Supplementary Note: Sequential substitutions in a 93-residue minibinder against an ABM domain-containing protein

The target was an ABM domain-containing protein from Alphaproteobacteria; the sequence shown may be one domain of it.

Target sequence: MQARLFMMTLGPGMRDVATAIANEAYQTSKGMPGFVSATYMIFDEAGGEYGSLTVWKTEADANAAAEKLTPWVMQKIGDKFKSPPVIRLAEIHEPA

Starting binder sequence: GKVFVFPWLDDDGETVKFQIIQASGNSETYETAEEAEDALKDLGFSNVSIEVEDNKVTISAKAADDDDDDAKVVTFELDPKNRKPRYVELDLN

Computed backbone of the complex, before any changes:
């Protein structure tokens, strides 16, 4: 399984914007091939740091989803970013 | 796939840095225009040029598909009072 971490900084007072985007991203992601789960995280509300961790059955599924979702999020809230977003892909290790 | 190039001012308000994001890859930060050019070339773009002149950044690149003669060229004027990132979206086919 493949994980994709997306981190963004929107600045203070943006929680409602961040959670609305997360809800839309979830509705889109859950209909895509290979979707396993999505976790949306609030790292620092005062600084406006938010992120998502999405899990996909295969790397190809994660990449296909990212090709749709990354341009979408840039178009929806790219003008609100206080710094460039951070994206990391990772293979998932399941503990014994 | 889509590639996003973010020129942005460092915390000093004067130094221009670059973050390159592949839609289906990791994001990476580059400290200079030359490093960002090299990164775009490594991704497969041709005719890559990144020019920085004061607070103006001009980014040009075209995909490796030579059938398209139109390089995409975008100029940004970075604002030290508002360091909100701007970006250009490039197609790697």
């Amino acid at each position: 399984m493949q994980a994709r971490l997306f981190m963004m900084t929107l600045g203070p007072g943006m929680r409602d914007v961040a959670t609305a985007i997360a809800n839309e991203a979830y509705q889109t992601s859950k209909g895509m091939p290979g979707f396993v789960s999505a976790t949306y995280m609030i790292f620092d509300e005062a600084g406006g740091e938010y992120g998502s961790l999405t899990v996909w059955k295969t790397e190809a599924d994660a990449n296909a989803a990212a090709e749709k979702l990354t341009p979408w999020v840039m178009q929806k809230i790219g003008d609100k970013f206080k710094s460039p977003p951070v994206i990391r892909l990772a293979e998932i290790h399941e503990p014994a | 796939g889509k590639v996003f190039v973010f020129p942005w001012l460092d915390d000093d308000g004067e130094t221009v840095k670059f973050q390159i994001i592949q839609a289906s890859g990791n994001s990476e930060t580059y400290e200079t225009a030359e490093e960002a050019e090299d990164a775009l070339k490594d991704l497969g773009f041709s005719n890559v040029s990144i020019e920085v002149e004061d607070n103006k950044v001009t980014i040009s690149a075209k995909a490796a598909d030579d059938d398209d003669d139109d390089a995409k060229v975008v100029t940004f004027e970075l604002d030290p009072k508002n360091r909100k990132p701007r970006y250009v979206e490039l197609d790697l086919n």

All structures and binding effects described here were computed from structure-based predictions; none was measured.

The first design was built on the starting binder, which served as the parent sequence until a design replaced it. It carried glutamine in place of Phe4, glutamine in place of Trp8, valine in place of Ala23 and alanine in place of Arg83. In the parent sequence, Phe4 lay on target Thr70, Pro71 and Met74, and Trp8 on target Pro84. Ala23 touched target Glu67 and made a backbone hydrogen bond to Thr70, while Arg83 only grazed target Lys82. The modelled interface deteriorated greatly, and the parent sequence was kept. The binder could no longer be placed reliably on the target. Exchanging two aromatic rings for polar side chains at a largely nonpolar surface may have contributed, but the four effects cannot be separated.

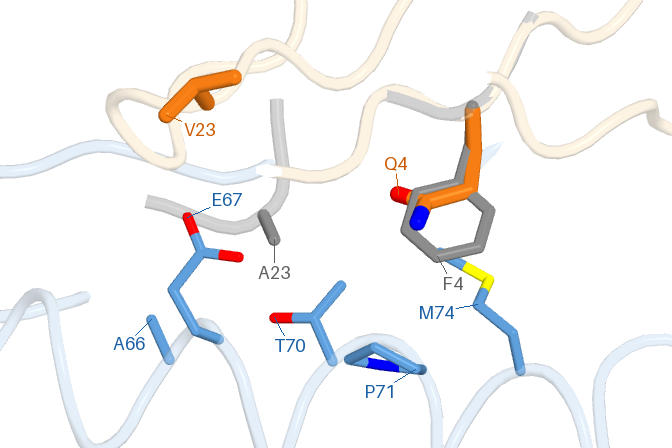
Close-up of valine in place of Ala23 and glutamine in place of Phe4, laid onto the earlier design's pose, with old side chains gray, new ones orange and target Ala66, Glu67, Thr70, Pro71 and Met74 blue. Each close-up shows one of several predicted models, with close polar atoms joined by dashes; the discussion ignores those that don't recur across predictions.

The next design combined glycine in place of Trp8, threonine in place of Ser24, glutamine in place of Pro85 and glutamate in place of Tyr87. Trp8 covered target Pro84, and Ser24 contacted target Asn63 and hydrogen-bonded to Glu67. Pro85 sat against the target loop from Phe81 to Pro84, and Tyr87 contacted Met74 and Gly78 and hydrogen-bonded to the backbone of Met74. This was a poorer predicted binder, and the parent sequence stood. No reliable interface was modelled. Loss of the aromatic rings at 8 and 87 is a plausible contributor, though no single substitution can be blamed.

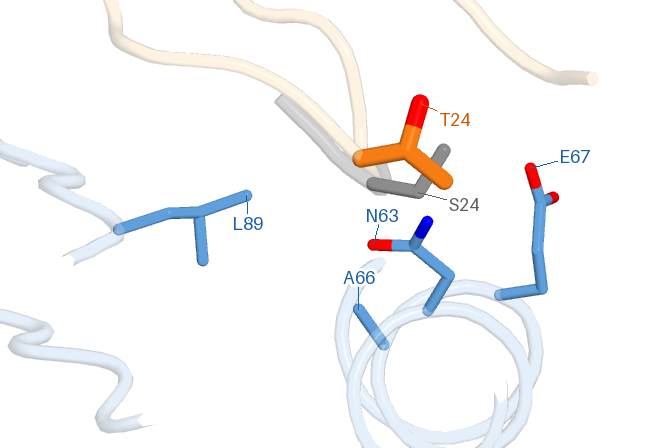
Close-up of threonine in place of Ser24, with target Asn63, Ala66, Glu67 and Leu89.

A single substitution followed: isoleucine in place of Leu43, a helix residue with no steady contact to the target. The predicted effect was neutral, and the parent sequence was retained. Isoleucine also made no steady contact. The two side chains are similar in size and both nonpolar, which probably explains the small consequence.

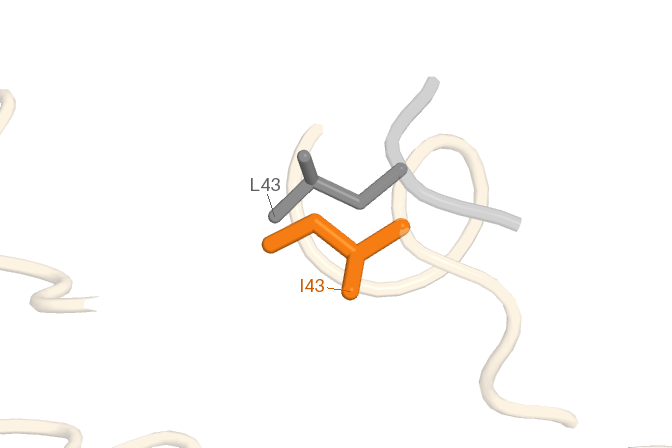
Close-up of isoleucine in place of Leu43, where no target residue is close enough to be drawn.

Leucine in place of Ala23 was then tested alone. This loop alanine contacted target Glu67 and gave a backbone hydrogen bond to Thr70. The substitution was predicted to destabilize the complex and was not carried forward. The binder's position on the target became uncertain. Leucine's bulkier side chain may have been poorly accommodated beside the target helix.

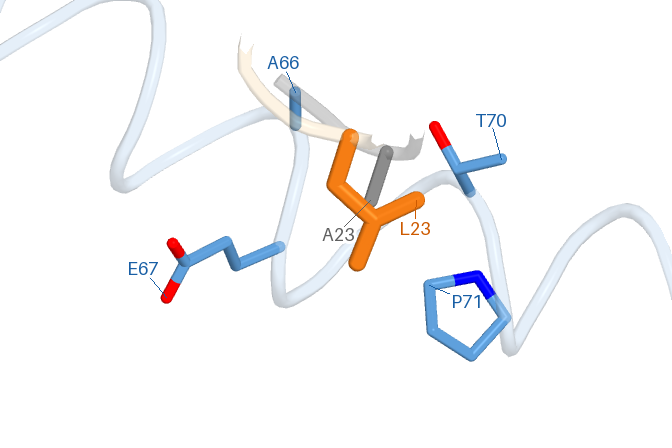
Close-up of leucine in place of Ala23, with target Ala66, Glu67, Thr70 and Pro71.

Serine in place of Gly25 changed a neighbouring loop residue that made only slight contact with target Ile87 and Leu89. The modelled interface was essentially unchanged in quality, so the parent sequence stayed. Ser25 made the same slight contacts. Nearby, Ala23 gained contact with target Ala66 and Thr70 but lost its backbone hydrogen bond to Thr70, and Ser24 moved off Glu67. The small size of serine probably made it tolerable here.

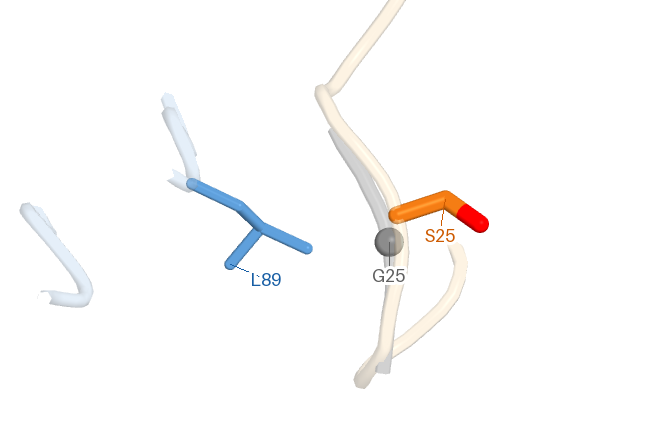
Close-up of serine in place of Gly25, with target Leu89.

Methionine in place of Lys2 and alanine in place of Arg83 came together in the next design. Lys2, on the first strand, rested on target Pro71; Arg83 had only marginal contact with target Lys82. The pair was predicted to be about as good a binder as the parent sequence, which was kept. Met2 made weak contact with target Glu67 and Pro71, and Ala83 made no steady contact. Arg86 gained contact with target Asp79, while Lys84 lost its hydrogen bond to the Asp79 backbone and Pro85 withdrew from Phe81 and Lys82. Methionine, being long and nonpolar, can still meet a proline, which may have limited the cost.

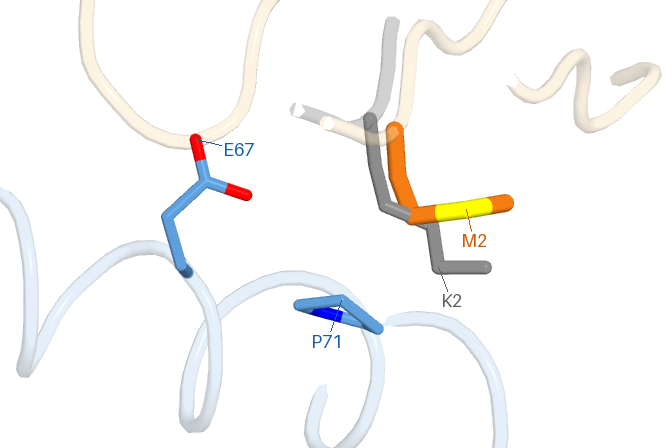
Close-up of methionine in place of Lys2, with target Glu67 and Pro71.

The next pair was glutamate in place of Lys2 and glutamine in place of Asn26. Lys2 touched target Pro71, whereas Asn26 contacted target Arg88 and hydrogen-bonded to the backbone of Leu89. Predicted binding worsened, and neither substitution was retained. The model no longer gave a trustworthy interface. A negative charge at position 2, near target Glu67, may have been unfavourable, but the contribution of Gln26 is unresolved.

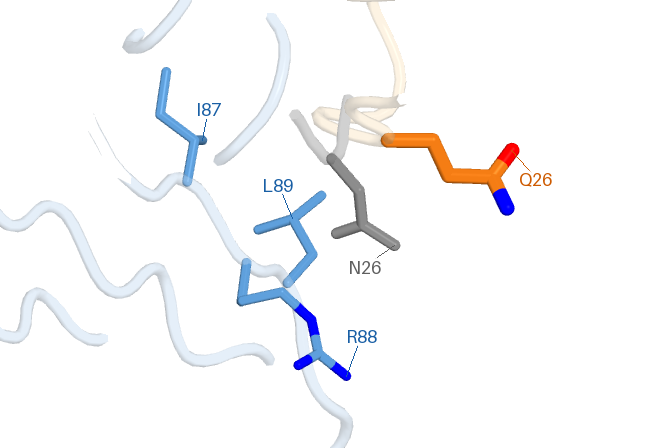
Close-up of glutamine in place of Asn26, with target Ile87, Arg88 and Leu89.

Leucine in place of Gln19 was paired with valine in place of Ser24. Gln19 contacted target Pro84 and hydrogen-bonded to the backbone of Pro85; Ser24 contacted Asn63 and Glu67, with a hydrogen bond to the latter. The design was a poorer predicted binder than the parent sequence, which remained in place. Neither new side chain could be placed with confidence. Valine cannot replace the serine's hydrogen bond to Glu67, a possible part of the loss, although the two effects are inseparable.

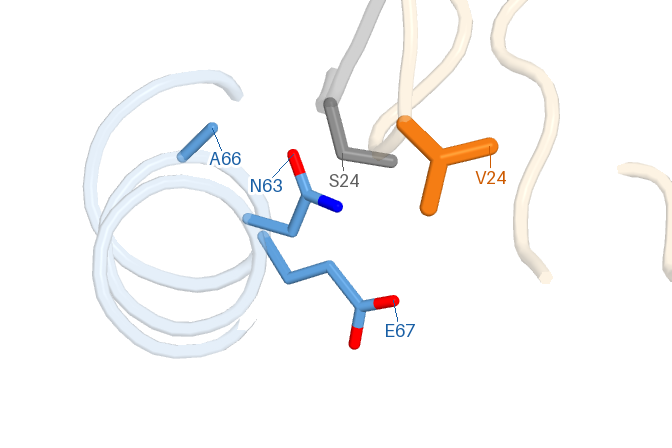
Close-up of valine in place of Ser24, with target Asn63, Ala66 and Glu67.

Isoleucine in place of Phe6 and asparagine in place of Lys84 were examined together. Phe6 reached target Met74, Phe81, Pro84 and Pro85, and Lys84 contacted Asp79 and hydrogen-bonded to its backbone. No clear change in predicted binding resulted, and the parent sequence was kept. Ile6 retained only slight contact with Met74 and Pro84, but Asn84 preserved both interactions with Asp79. Asparagine is polar and can hydrogen-bond, which fits its tolerance at this position.

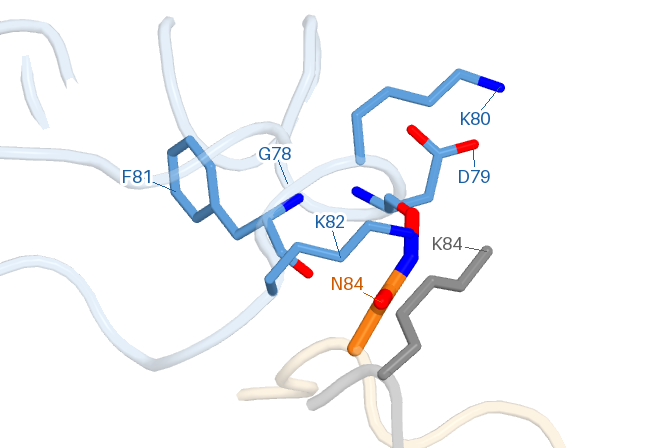
Close-up of asparagine in place of Lys84, with target Gly78, Asp79, Lys80, Phe81 and Lys82.

Isoleucine in place of Ser27 altered a loop residue beside a target strand. Ser27 contacted target Ile87, paired with it backbone to backbone, and hydrogen-bonded to its backbone through the side chain. Alone, the substitution was predicted to destabilize the complex, and it was discarded. The interface was no longer reliably modelled. Isoleucine's side chain cannot form a hydrogen bond, which probably mattered.

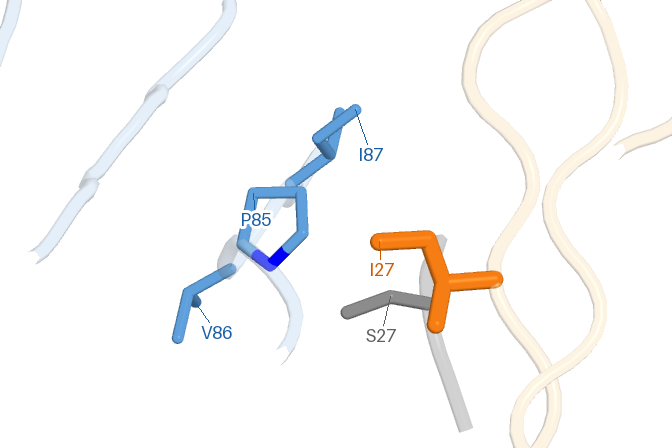
Close-up of isoleucine in place of Ser27, with target Pro85, Val86 and Ile87.

Phenylalanine in place of Gln19 and proline in place of Ala23 were then introduced. Gln19 contacted target Pro84 and hydrogen-bonded to the Pro85 backbone; Ala23 touched Glu67 and made a backbone hydrogen bond to Thr70. The modelled interface improved, and both substitutions entered the parent sequence. The binder shifted on the target. Phe19 met Met74, Pro84 and Pro85, while Pro23 made slight contact with Asn63. Trp8 gained Phe81 and Ser83 and Ile21 gained Thr70, but Lys2 lost Pro71, Phe4 lost Met74 and Phe6 lost Pro84. Added nonpolar contact from Phe19 may have helped, though Pro23 was not tested separately.

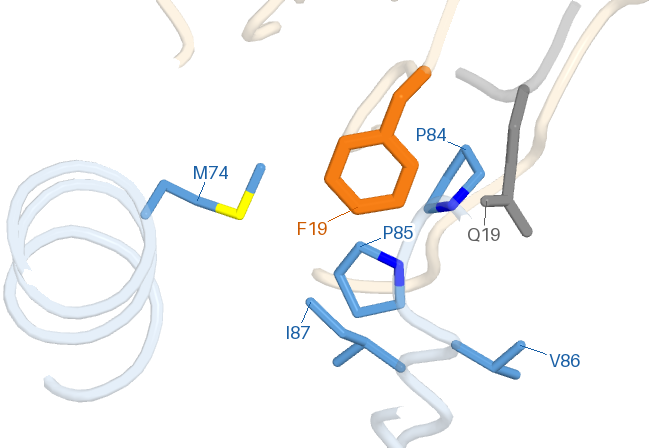
Close-up of phenylalanine in place of Gln19, with target Met74, Pro84, Pro85, Val86 and Ile87.

On this new parent sequence, one design carried tyrosine in place of Phe4, lysine in place of Asp11, glycine in place of Ser24 and lysine in place of Arg83. Phe4 now lay on target Glu67 and Pro71, and Arg83 on Asp79; Asp11 only brushed Lys82, and Ser24 brushed Asn63 and Leu89. Predicted binding became worse, and all four were dropped. The pose moved again: Tyr4 contacted Thr70 and Met74, Gly24 and Lys83 made slight contacts with Asn63 and Lys82 respectively, and Lys11 made none that was steady. Lys2 regained Pro71, Ile21 gained Ile87 and Gly25 gained a backbone hydrogen bond to Asn63, but Trp8 lost Phe81, Phe19 lost Met74 and Ile21 lost Thr70. These mixed changes do not identify a cause.

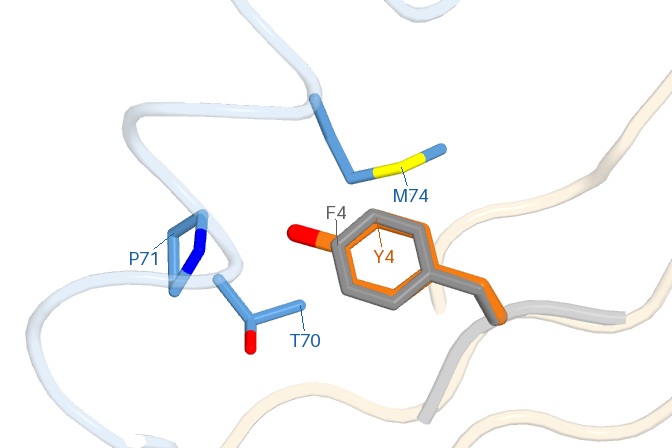
Close-up of tyrosine in place of Phe4, with the old binder laid onto the new pose and target Thr70, Pro71 and Met74 shown.

Aspartate in place of Thr15 was joined by valine in place of Lys84. Thr15 had no steady target contact, whereas Lys84 touched target Gln75 and Asp79 and hydrogen-bonded to the Gln75 backbone. The complex was predicted to be strongly destabilized, leaving the parent sequence unchanged. Asp15 still made no steady contact, and Val84 only grazed Lys82. In a shifted pose, Lys2, Phe4 and Phe6 gained Pro71, Met74 and Phe81 respectively, while Trp8 lost Phe81, Phe19 lost Met74 and Ile21 lost Thr70. Valine offers neither positive charge nor a side-chain hydrogen bond near Asp79, a likely but unisolated disadvantage.

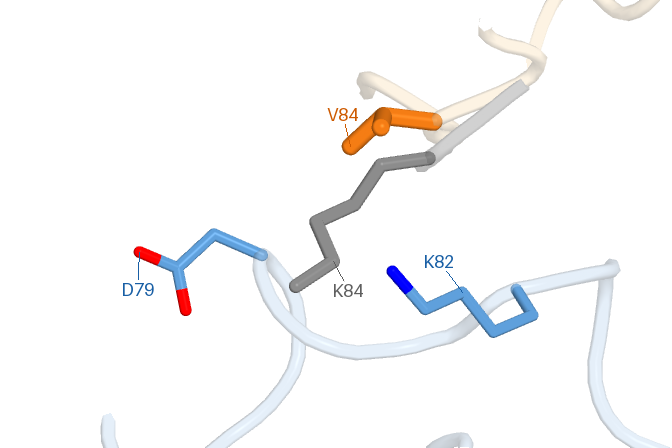
Close-up of valine in place of Lys84, with the old binder laid onto the new pose and target Asp79 and Lys82 shown.

The following design contained tyrosine in place of Phe6, leucine in place of Trp8, leucine in place of Thr29 and threonine in place of Lys84. Phe6 contacted target Met74; Trp8 covered Met74, Phe81, Ser83 and Pro84; Thr29 touched Pro84; and Lys84 held Gln75 and Asp79, with a hydrogen bond to the Gln75 backbone. It was a far poorer predicted binder, and nothing was carried forward. The arrangement at the target could not be modelled dependably. Losing the aromatic ring at position 8 may have contributed, but the four substitutions were not separated.

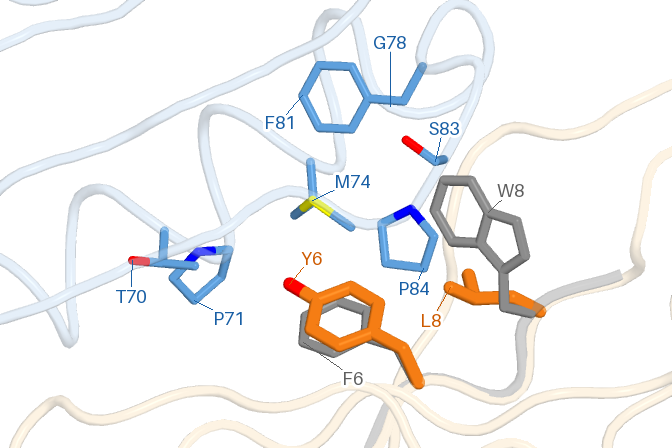
Close-up of leucine in place of Trp8 and tyrosine in place of Phe6, laid onto the earlier design's pose, with target Thr70, Pro71, Met74, Gly78, Phe81, Ser83 and Pro84.

Another design placed alanine in place of Pro7, phenylalanine in place of Trp8, lysine in place of Ser24 and glutamate in place of Thr29. Pro7 had no steady target contact, Trp8 covered Met74, Phe81, Ser83 and Pro84, Ser24 brushed Asn63 and Leu89, and Thr29 touched Pro84. This was a better predicted binder, and all four substitutions joined the parent sequence. After a shift in pose, Phe8 kept only Pro84, Lys24 contacted Asn63 and Glu67, and Ala7 and Glu29 made no steady contact. Lys2 regained Pro71 and Phe4 gained Thr70 and Met74, whereas Phe19 and Pro85 lost Met74 and Ile21 lost Thr70. Lysine's positive charge suits target Glu67, but the gain belongs to the group.

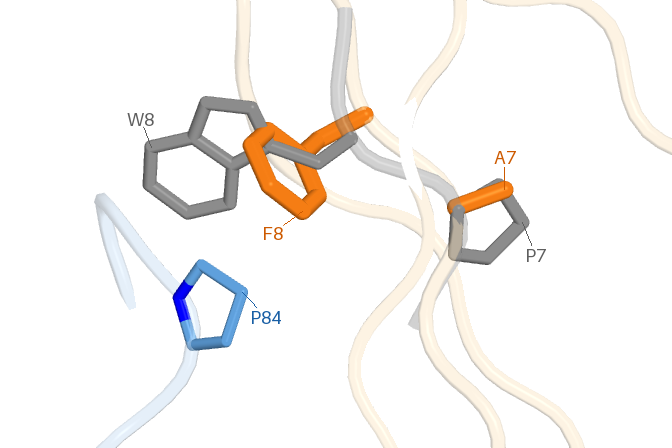
Close-up of phenylalanine in place of Trp8 and alanine in place of Pro7, with the old binder laid onto the new pose and target Pro84 shown.

Serine in place of Phe19 was next tried alone. In the current parent sequence, Phe19 contacted target Pro84, Pro85 and Val86. The substitution was predicted to stabilize the complex further, and Ser19 was carried forward. It contacted only Pro84, and Lys24 lost its contact with Glu67. The contacts, being fewer, do not explain the improvement.

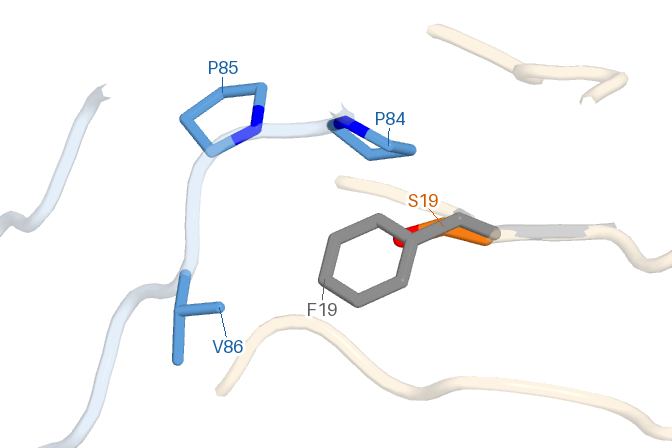
Close-up of serine in place of Phe19, with target Pro84, Pro85 and Val86.

Valine in place of Ser27 and glutamine in place of Tyr87 were then combined. Ser27 contacted target Ile87 and made both backbone and side-chain hydrogen bonds to its backbone; Tyr87 lay on Met74 and Gly78. The modelled interface deteriorated markedly, and the parent sequence was kept. Val27 retained the backbone pairing and contact with Ile87 but not the side-chain hydrogen bond. Gln87 hydrogen-bonded to the Gly78 backbone without keeping the tyrosine's contacts. Ile21 also lost Ile87, and Gly25 lost its backbone hydrogen bond to Asn63. Valine's inability to hydrogen-bond through its side chain is one plausible factor in the joint result.

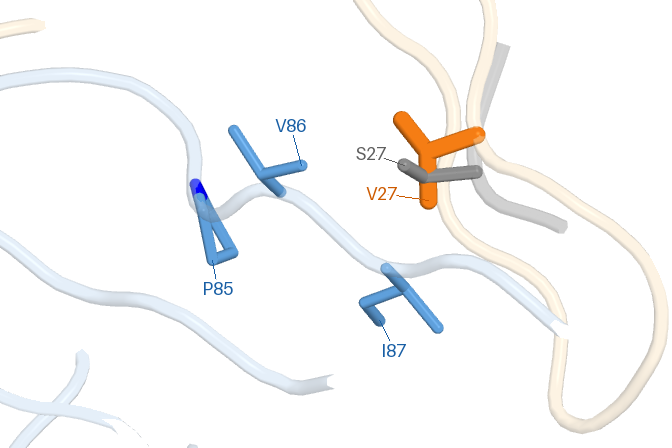
Close-up of valine in place of Ser27, with target Pro85, Val86 and Ile87.

The last design carried lysine in place of Arg83 and phenylalanine in place of Pro85. Arg83 only grazed target Lys82, while Pro85 contacted Phe81, Lys82, Ser83 and Pro84. The pair was predicted to weaken binding severely, and neither substitution was kept. Lys83 made no steady contact, and Phe85 lost Pro84. Phe6 also lost Phe81, and Lys84 lost both its contact and its hydrogen bond with Asp79. Phenylalanine is larger than proline and may have disturbed this close-fitting loop, although Lys83 was changed too.

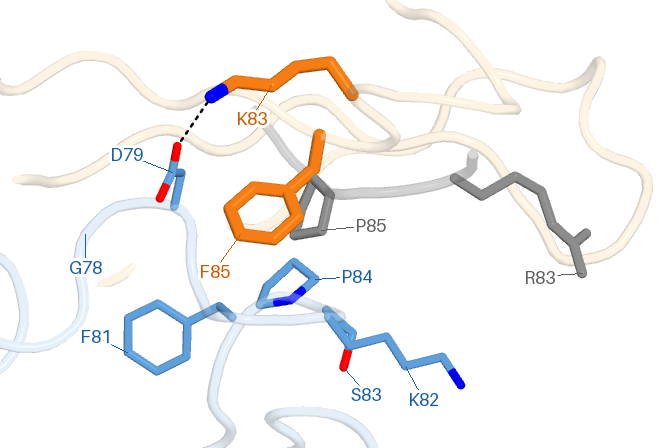
Close-up of phenylalanine in place of Pro85 and lysine in place of Arg83, with target Gly78, Asp79, Phe81, Lys82, Ser83 and Pro84.

The best design overall was therefore the one completed by Ser19. It was predicted to bind far better than the starting binder, from which it differed by Ala7, Phe8, Ser19, Pro23, Lys24 and Glu29.

Final binder sequence: GKVFVFAFLDDDGETVKFSIIQPKGNSEEYETAEEAEDALKDLGFSNVSIEVEDNKVTISAKAADDDDDDAKVVTFELDPKNRKPRYVELDLN

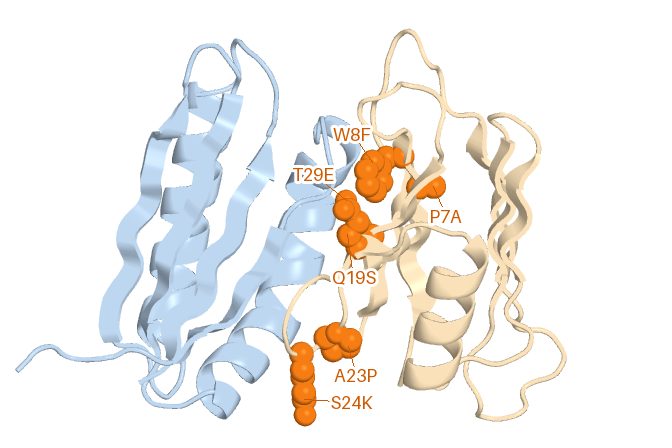
The whole final complex, with the target pale blue, the binder pale orange and the side chains that differ from the start shown as orange spheres.

For this target, the predictions favor nonpolar, largely aromatic side chains on the binder's first strand. Phe4 and Phe6 face target Thr70, Pro71, Met74 and the loop from Phe81 to Pro85, and Phe8 meets Pro84. Polar replacements at 4 and nonaromatic ones at 8 appeared only in designs that lost ground, always with other changes; isoleucine at 6 was tolerated in one pair. At position 2, lysine or methionine appears acceptable beside Pro71, while glutamate is doubtful.

Position 19 favored serine over phenylalanine in a direct comparison, so more nonpolar contact was not always better. At 23, leucine was unfavorable by itself, whereas proline belonged to an improved pair. Lysine at 24, near Asn63 and Glu67, came with an improved group, but its own effect is unknown.

The clearest polar requirement is Ser27, which hydrogen-bonds to the backbone of Ile87: isoleucine alone was harmful, and valine failed alongside another change. Asn26, bonded to the Leu89 backbone, is best kept, though its replacement was tested only in a pair. Position 84 favors a side chain able to hydrogen-bond near Asp79, with lysine retained and asparagine tolerated; valine and threonine occurred in much poorer combinations. Pro85 and Tyr87 also merit retention, since every design that changed them was predicted to be worse, though never by one substitution alone.